# Designing a Minibinder Against a Clostridial PP2C Phosphatase

A site made largely of β-strands poses a double chemical problem: a partner must satisfy exposed backbone hydrogen-bonding groups while fitting its side chains among both hydrophobic and charged neighbours. The target here was such a site on a PP2C family protein-serine/threonine phosphatase from Clostridium, possibly a single domain of the protein.

Target sequence: SLVEKVYELNSLLLNYSLENNIKLGTTLTAMLIIYDNVTIFQVGDSRVYKFKDNIEILTKDQTFVAREVERGNITLEEAKRHPRRNVLLQCVGASPNMQPVITESVLEKDTVYMLCSDGMYHELTDDEFYEFFNPVVNINEKVMNENCKAAVELVKNRMEKDNISVILIRTS

Starting binder, 81 residues: QHLGPKSRRKPVRVRRDDDDETVDVAIYTYNNDDDDDDDDDEEEEDVDDPQMVLVIEMKIAGGSGDNVVMAMVLPLPRRRR

The predicted pose of the binder on its target:
């Protein structure tokens, strides 16, 4: 199963890192669609969004600052500037105790789902995300491609350099 | 696993389940190293039965910091009910 593969990857990366005295790890965010069943797997801080009548985030960031905001120890604004804002609570390959967060739901028609790395979501507002990725305008692959490239260009104009990855899924 | 040597980022259409209604799934991917559209890659296998769609995004930490995106459409036995 996919869960078993994720644990296998964790063990491989952990062993490789120990044998080579390096620090190697990865986030992993996956969306598995079987008929109407959606399963989301998450290790790290990449996000899954759903766009239908509004924007909805389907994941919780697994970061130190997200946990501190949830606990009430810092505000969202403090989290953005926090010295440890890039610290992950877990990633694949860093600890034998890695556990993916797994959620299940039903696939909705006429909907856009997006998986993206933090380089994508740090520089765009929810309103901007919705304008780019709502299912009313994103009717086919060509338009999705055009809108994705435009959104990425906007992100790049707001940042110097960052790795950006995006996966869009449109159901109809 | 069909971790492709392909740099294809075009959506993959997934159709049909066992119900009267179809759910078409279009998939588009972007990765930082893809500054142009790749030409269509004909290495995809045709899938004519109900499918599993699996998409994976990974952000690799350590040194280089490369990102990986994968999208796979795989055949599955039809069991939903």
């Amino acid at each position: 199963s996919l869960v078993e593969k994720v644990y296998e990857l964790n063990s491989l990366l952990l062993n490789y890192s120990l044998e080579n005295n390096i620090k190697l790890g990865t986030t992993l965010t996956a969306m598995l669609i079987i008929y109407d069943n959606v399963t989301i797997f998450q290790v790290g801080d990449s996000r899954v969004y759903k766009f239908k009548d509004n924007i909805e985030i389907l994941t919780k960031d697994q970061t130190f600052v997200a946990r501190e905001v949830e606990r009430g120890n810092i505000t969202l604004e403090e989290a953005k500037r926090h010295p440890r804002r890039n610290v992950l609570l877990q990633c694949v390959g860093a600890s034998p105790n890695m556990q993916p967060v797994i959620t299940e739901s039903v696939l909705e028609k006429d909907t856009v789902y997006m998986l993206c790395s933090d380089g994508m979501y740090h520089e765009l507002t929810d309103d901007e995300f919705y304008e780019f990725f709502n299912p009313v305008v994103n009717i086919n692959e060509k338009v999705m491609n055009e809108n994705c490239k435009a959104a990425v260009e906007l992100v790049k104009n707001r940042m110097e350099k960052d790795n950006i990855s995006v996966i869009l899924i449109r159901t109809s | 696993q069909h971790l492709g040597p392909k740099s294809r980022r075009k959506p993959v259409r997934v159709r049909r389940d066992d119900d009267d209604e179809t759910v078409d799934v279009a998939i588009y991917t972007y990765n930082n190293d893809d500054d142009d559209d790749d030409d269509d890659d004909e290495e995809e296998e045709d899938v004519d039965d109900p499918q599993m769609v699996l998409v994976i995004e990974m952000k690799i930490a350590g040194g280089s910091g490369d990102n990986v995106v994968m999208a796979m459409v795989l055949p599955l036995p039809r069991r939903r009910r």

All structures and binding outcomes were computational estimates, and none was measured. The binder initially paired its second strand with target residues 164 to 172, and its fourth with target residues 25 to 33. Each variant was compared with the working design, the best obtained up to that point.

## 1. Positions 13, 26 and 27

This variant changed binder arginine 13 to tryptophan, alanine 26 to serine and isoleucine 27 to arginine. Arg13 had no stable target contact, Ala26 paired through its backbone with target Arg170, and Ile27 grazed target residues 167 to 169. Binding was predicted to be much weaker. No reliable complex emerged, and no single mutation could be blamed.

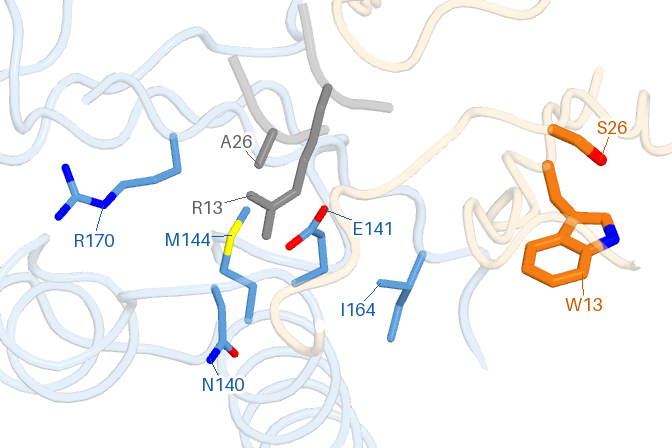
Arginine 13 to tryptophan and alanine 26 to serine, overlaid on the earlier pose with target Glu141, Met144 and Arg170; old side chains are gray, new ones orange and target residues blue. These views use one predicted model apiece and draw its polar contacts as dashes; some don't hold up in repeat predictions, and the text doesn't count them.

## 2. Positions 26, 54 and 69

Binder alanine 26 to threonine was combined with leucine 54 to histidine and valine 69 to alanine. These residues had touched target Arg170, Leu32 and Ile167, respectively. The combination was expected to hurt greatly, leaving the binding mode uncertain. Reduced hydrophobic packing was a possible, untested cause.

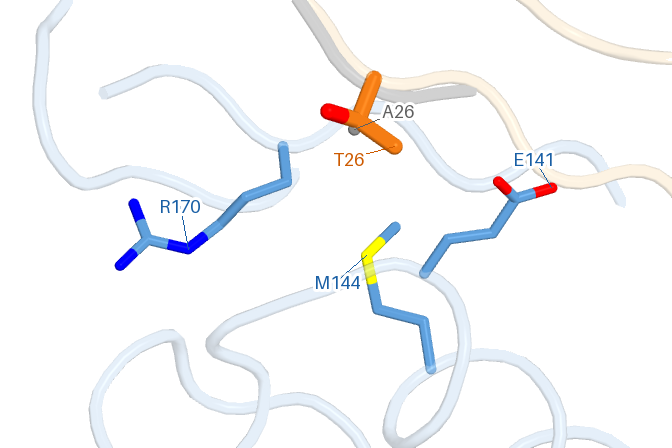
Alanine 26 to threonine, with target Glu141, Met144 and Arg170.

## 3. Position 30

Binder tyrosine 30 to glutamate replaced a residue that lay against target Val152 and Ile164, hydrogen-bonded to Lys156 and paired with Val166. The variant was predicted to bind more weakly. Glu30 paired with target Ile164 instead, as the strand slipped two residues in register. The ring had probably helped anchor the original alignment.

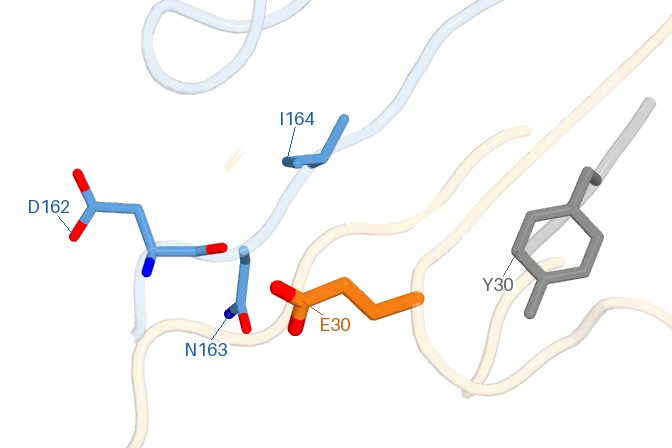
Tyrosine 30 to glutamate, with the old binder overlaid on the new pose beside target Asp162, Asn163 and Ile164.

## 4. Positions 30, 65 and 77

The binder mutations were tyrosine 30 to isoleucine, glycine 65 to histidine and proline 77 to valine. Tyr30 had the contacts just described, Gly65 hydrogen-bonded through its backbone to target Asn163, and Pro77 had no lasting contact. Much weaker binding was predicted. Without a dependable structure, the cause remained unresolved.

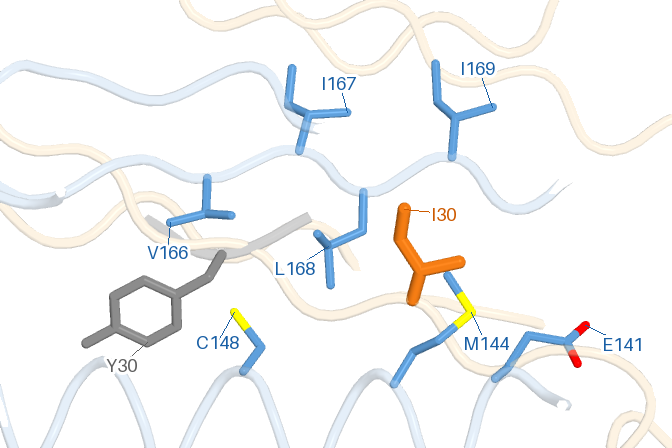
Tyrosine 30 to isoleucine, overlaid on the earlier pose, with target Cys148, Val166 and Leu168.

## 5. Position 79

Binder arginine 79 to tyrosine altered a loop residue that only brushed target Tyr35. The mutation was expected to hurt. Tyr79 found no stable partner, and the binder shifted, losing backbone bonds to target Arg170 and Ser172. Local contacts did not explain this movement.

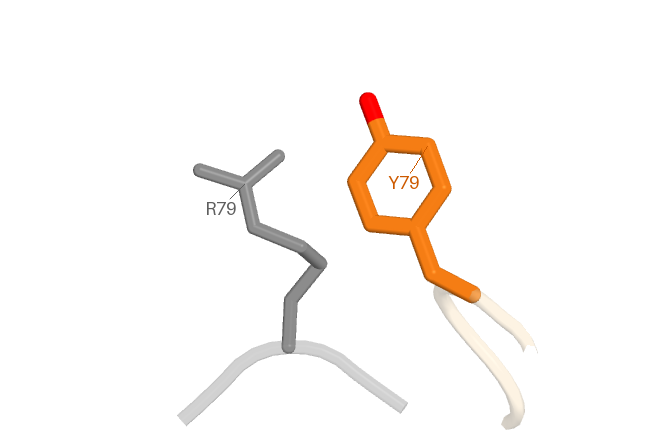
Arginine 79 to tyrosine, with the old binder overlaid on the new pose and no target residue close enough to draw.

## 6. Position 26

Binder alanine 26 to glycine removed the methyl group from the residue paired with target Arg170. Predicted binding was essentially unchanged, and the starting design was kept. The backbone bond survived, suggesting that the methyl group contributed little.

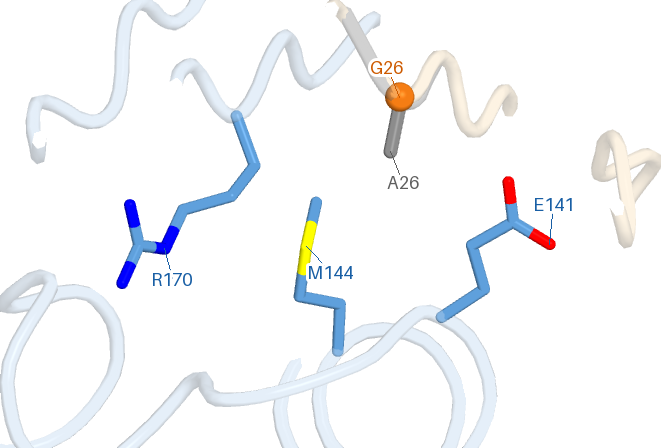
Alanine 26 to glycine, with target Glu141, Met144 and Arg170.

## 7. Positions 52 and 54

Binder methionine 52 to phenylalanine accompanied leucine 54 to isoleucine, at residues resting on target Ile34 and Leu32, respectively. The pair was predicted to weaken binding sharply, and no credible pose was found. Both replacements were hydrophobic, so shape may have mattered, through either the rigid ring or the β-branch.

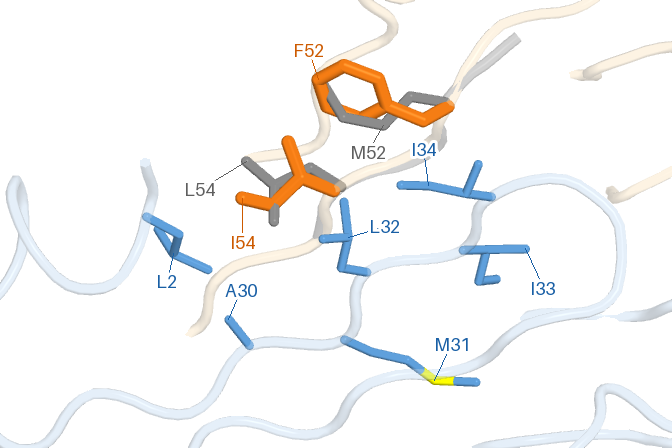
Methionine 52 to phenylalanine and leucine 54 to isoleucine, with target Leu2, Leu32 and Ile34.

## 8. Position 25

Binder valine 25 to isoleucine lengthened a strand residue in marginal contact with target Ile169, Arg170 and Thr171. This variant was predicted to bind more tightly and became the working design. Ile25 reached target Ile33, probably adding hydrophobic burial while preserving the β-branching that suits a strand.

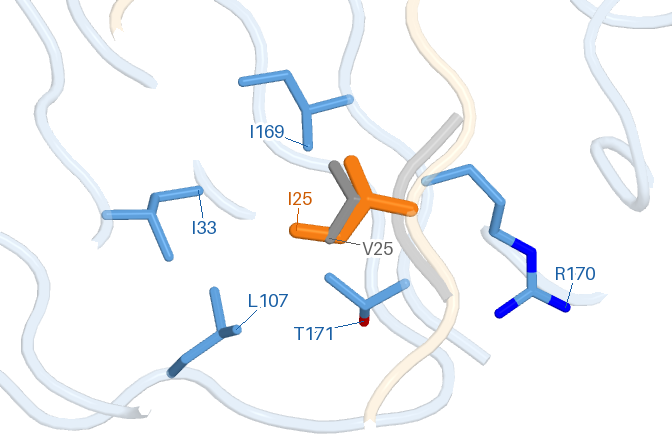
Valine 25 to isoleucine, with target Ile33, Ile169 and Thr171.

## 9. Position 23

Binder valine 23 to leucine changed a residue packed against target Leu107, Lys109 and Thr171. It was expected to hurt substantially. Leu23 settled on target Ile33, Ile169 and Thr171 in a shifted pose, while binder Ile25 left Ile33 and Asp24 and Ala26 lost their backbone partners. In this sequence, the new contacts apparently did not repay those losses.

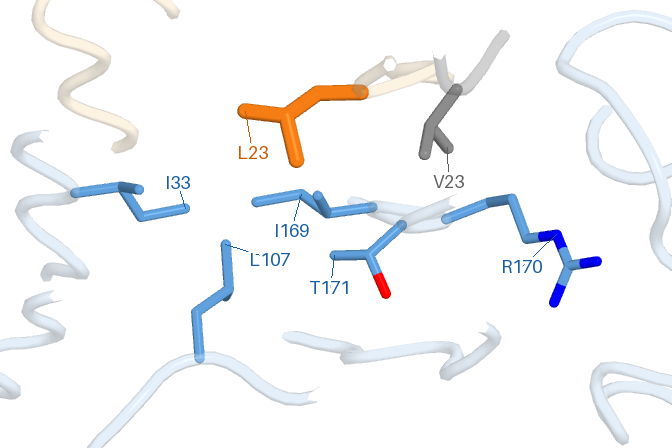
Valine 23 to leucine, with the old binder overlaid on the new pose beside target Ile33, Ile169 and Thr171.

## 10. Position 32

Binder asparagine 32 to arginine replaced a loop residue hydrogen-bonded to target Asn163 and the backbone of Ile164. Weaker binding was predicted. Arg32 reached target Lys161 and made a backbone bond to Asn163, but released Ile164. The short amide probably suited this strand end better than a long cation.

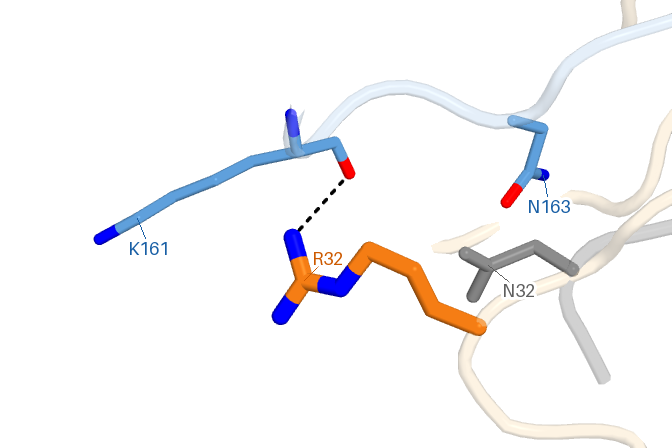
Asparagine 32 to arginine, with the old binder overlaid on the new pose beside target Lys161 and Asn163.

## 11. Positions 23, 55 and 57

This variant changed binder valine 23 to tyrosine, valine 55 to leucine and glutamate 57 to tyrosine. Val23 lay by target Leu107, Lys109 and Thr171; Val55 by Met31, Leu115, Ile167 and Ile169; and Glu57 hydrogen-bonded to Ser46 and Ser165. The set was predicted to bind more weakly.

Leu55 kept the same partners, Tyr23 bonded to the backbone of target Leu107, and Tyr57 packed broadly and bonded to target Ser117. However, the bond to Ser46 disappeared, and binder Tyr30, Asn32 and Lys59 lost contacts. The added bulk may have disturbed its neighbours.

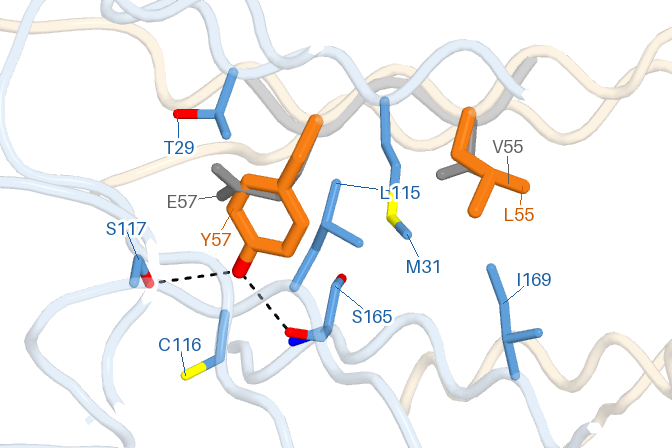
Glutamate 57 to tyrosine and valine 55 to leucine, with target Met31, Leu115, Ser117 and Ser165.

## 12. Positions 25, 57 and 59

Binder isoleucine 25 to serine was joined by glutamate 57 to aspartate and lysine 59 to arginine. Ile25 touched target Ile33, Glu57 bonded to Ser46 and Ser165, and Lys59 formed salt bridges with Asp45 and Asp118. A large loss of binding was predicted, with no trustworthy pose. The charges were conserved, so altered reach or lost hydrophobic packing may have been responsible.

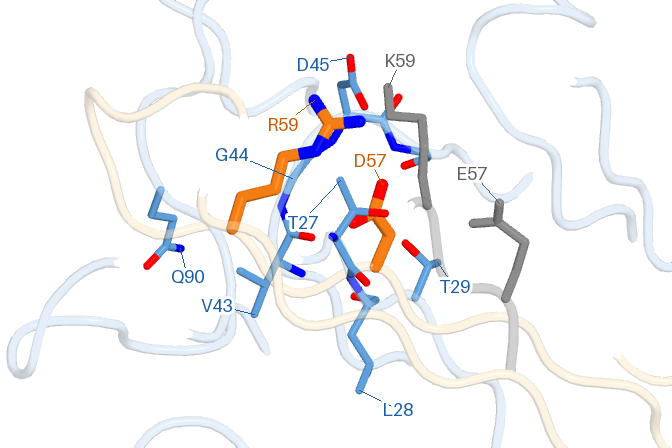
Glutamate 57 to aspartate and lysine 59 to arginine, overlaid on the earlier pose with target Thr27, Asp45 and Ser46.

## 13. Position 15

Binder arginine 15 to phenylalanine replaced a residue lightly touching target Tyr35 and Asp36. The variant was predicted to bind far more weakly. Phe15 made no persistent contact, the pose moved, and binder Val23 lost its packing. The direct contacts offered little explanation for so large an effect.

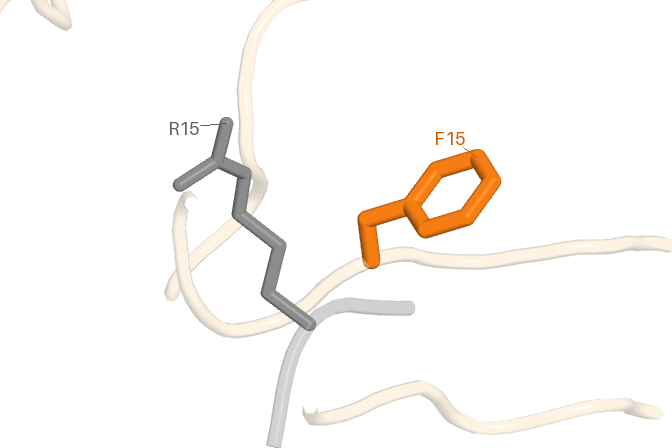
Arginine 15 to phenylalanine, with the old binder overlaid on the new pose and no target residue close enough to draw.

## 14. Position 32

Binder asparagine 32 to lysine again replaced the partner of target Asn163 and Ile164. The mutation was expected to hurt. Lys32 retained only a backbone bond to Asn163, and the binder shifted. As with arginine, losing the hold on Ile164 probably loosened this alignment.

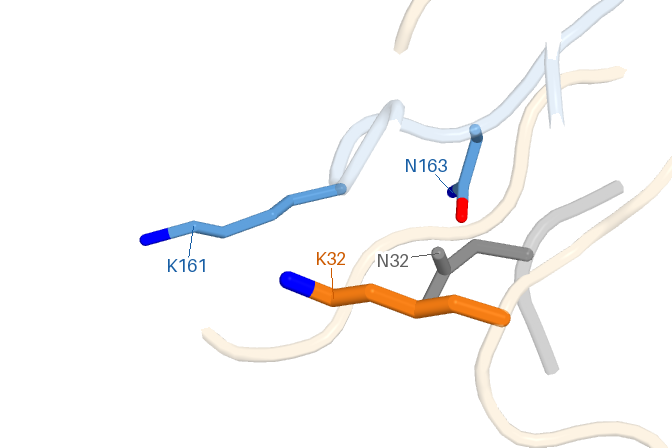
Asparagine 32 to lysine, with the old binder overlaid on the new pose beside target Lys161 and Asn163.

## 15. Positions 11, 23 and 61

The binder mutations were proline 11 to arginine, valine 23 to leucine and alanine 61 to phenylalanine. Pro11 had no regular partner, Val23 touched target Leu107, Lys109 and Thr171, and Ala61 paired with target Gly25. Tighter binding was predicted, and all three entered the working design.

The second strand moved two residues in register, with Leu23 on target Ile33, Ile169 and Thr171. Arg11 lay against target Glu141 and Asn145, while Phe61 kept its backbone bond and packed against target Gly25, Thr26, Leu88 and Cys91. Since leucine alone was predicted to hurt, one or both companions probably made the shifted arrangement worthwhile.

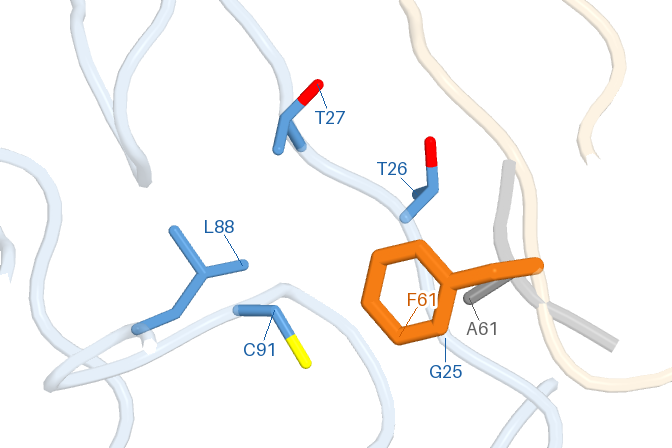
Alanine 61 to phenylalanine, with target Gly25, Thr26, Leu88 and Cys91.

## 16. Positions 30 and 69

Binder tyrosine 30 to isoleucine was paired with valine 69 to aspartate. Tyr30 now touched target Lys156 and paired with Ile164, while Val69 lay against target Asn163, Ile164 and Ser165. The pair was expected to help, and both mutations were kept.

Ile30 preserved the backbone pairing, and Asp69 hydrogen-bonded to target Ser117 and the Ile164 backbone. Binder Asp37 gained a salt bridge with target Lys149, although Asn32 lost some hydrogen bonds. The carboxylate plausibly suited its polar surroundings, but neither mutation was tested alone.

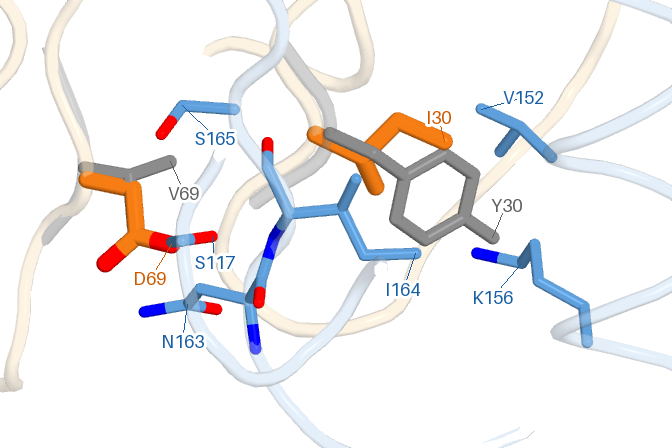
Valine 69 to aspartate and tyrosine 30 to isoleucine, with target Ser117, Lys156, Asn163 and Ile164.

## What the predictions favored

Variant 16 was the best overall, with a confidently modelled interface and much tighter predicted binding than the start. It carried the mutations from variants 8, 15 and 16.

Final binder: QHLGPKSRRKRVRVRRDDDDETLDIAIYTINNDDDDDDDDDEEEEDVDDPQMVLVIEMKIFGGSGDNVDMAMVLPLPRRRR

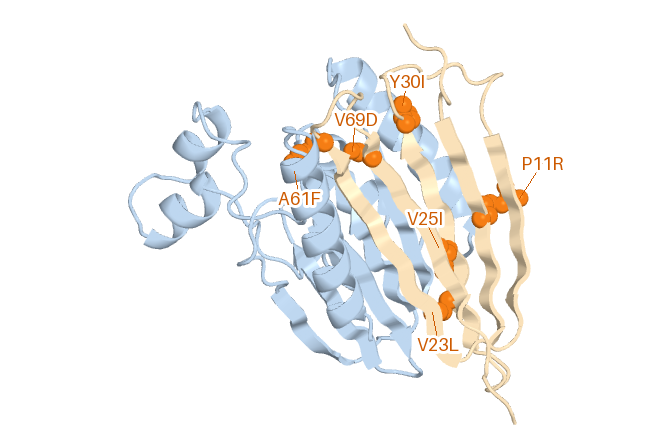
The final complex, with the target pale blue, the binder pale orange and side chains differing from the start as orange spheres.

The predictions favored backbone pairing along both target strands, through binder positions 22 to 30 and 53 to 61. Aliphatic residues at binder positions 23, 25 and 55 covered the hydrophobic surface around target Ile33, Leu115 and Ile169, while Met52 and Leu54 covered target Leu32. Binder Tyr28 and Arg11 lay against the target helix, and Phe61 reached target Leu88 and Cys91. Polar regions were matched by binder Glu57 and Asp69 at the target serines, and by Lys59 at target Asp45 and Asp118. Support for most of these residues came from modelled contacts or combined mutations rather than isolated tests.

In the original register, the predictions disfavored long cations at binder position 32, glutamate at 30, aromatic replacements for arginines 15 and 79, and leucine 23 on its own. They favored side chains that extended packing or hydrogen bonding while keeping both strands paired, with the choice at positions 23 and 30 apparently depending on the surrounding sequence and register.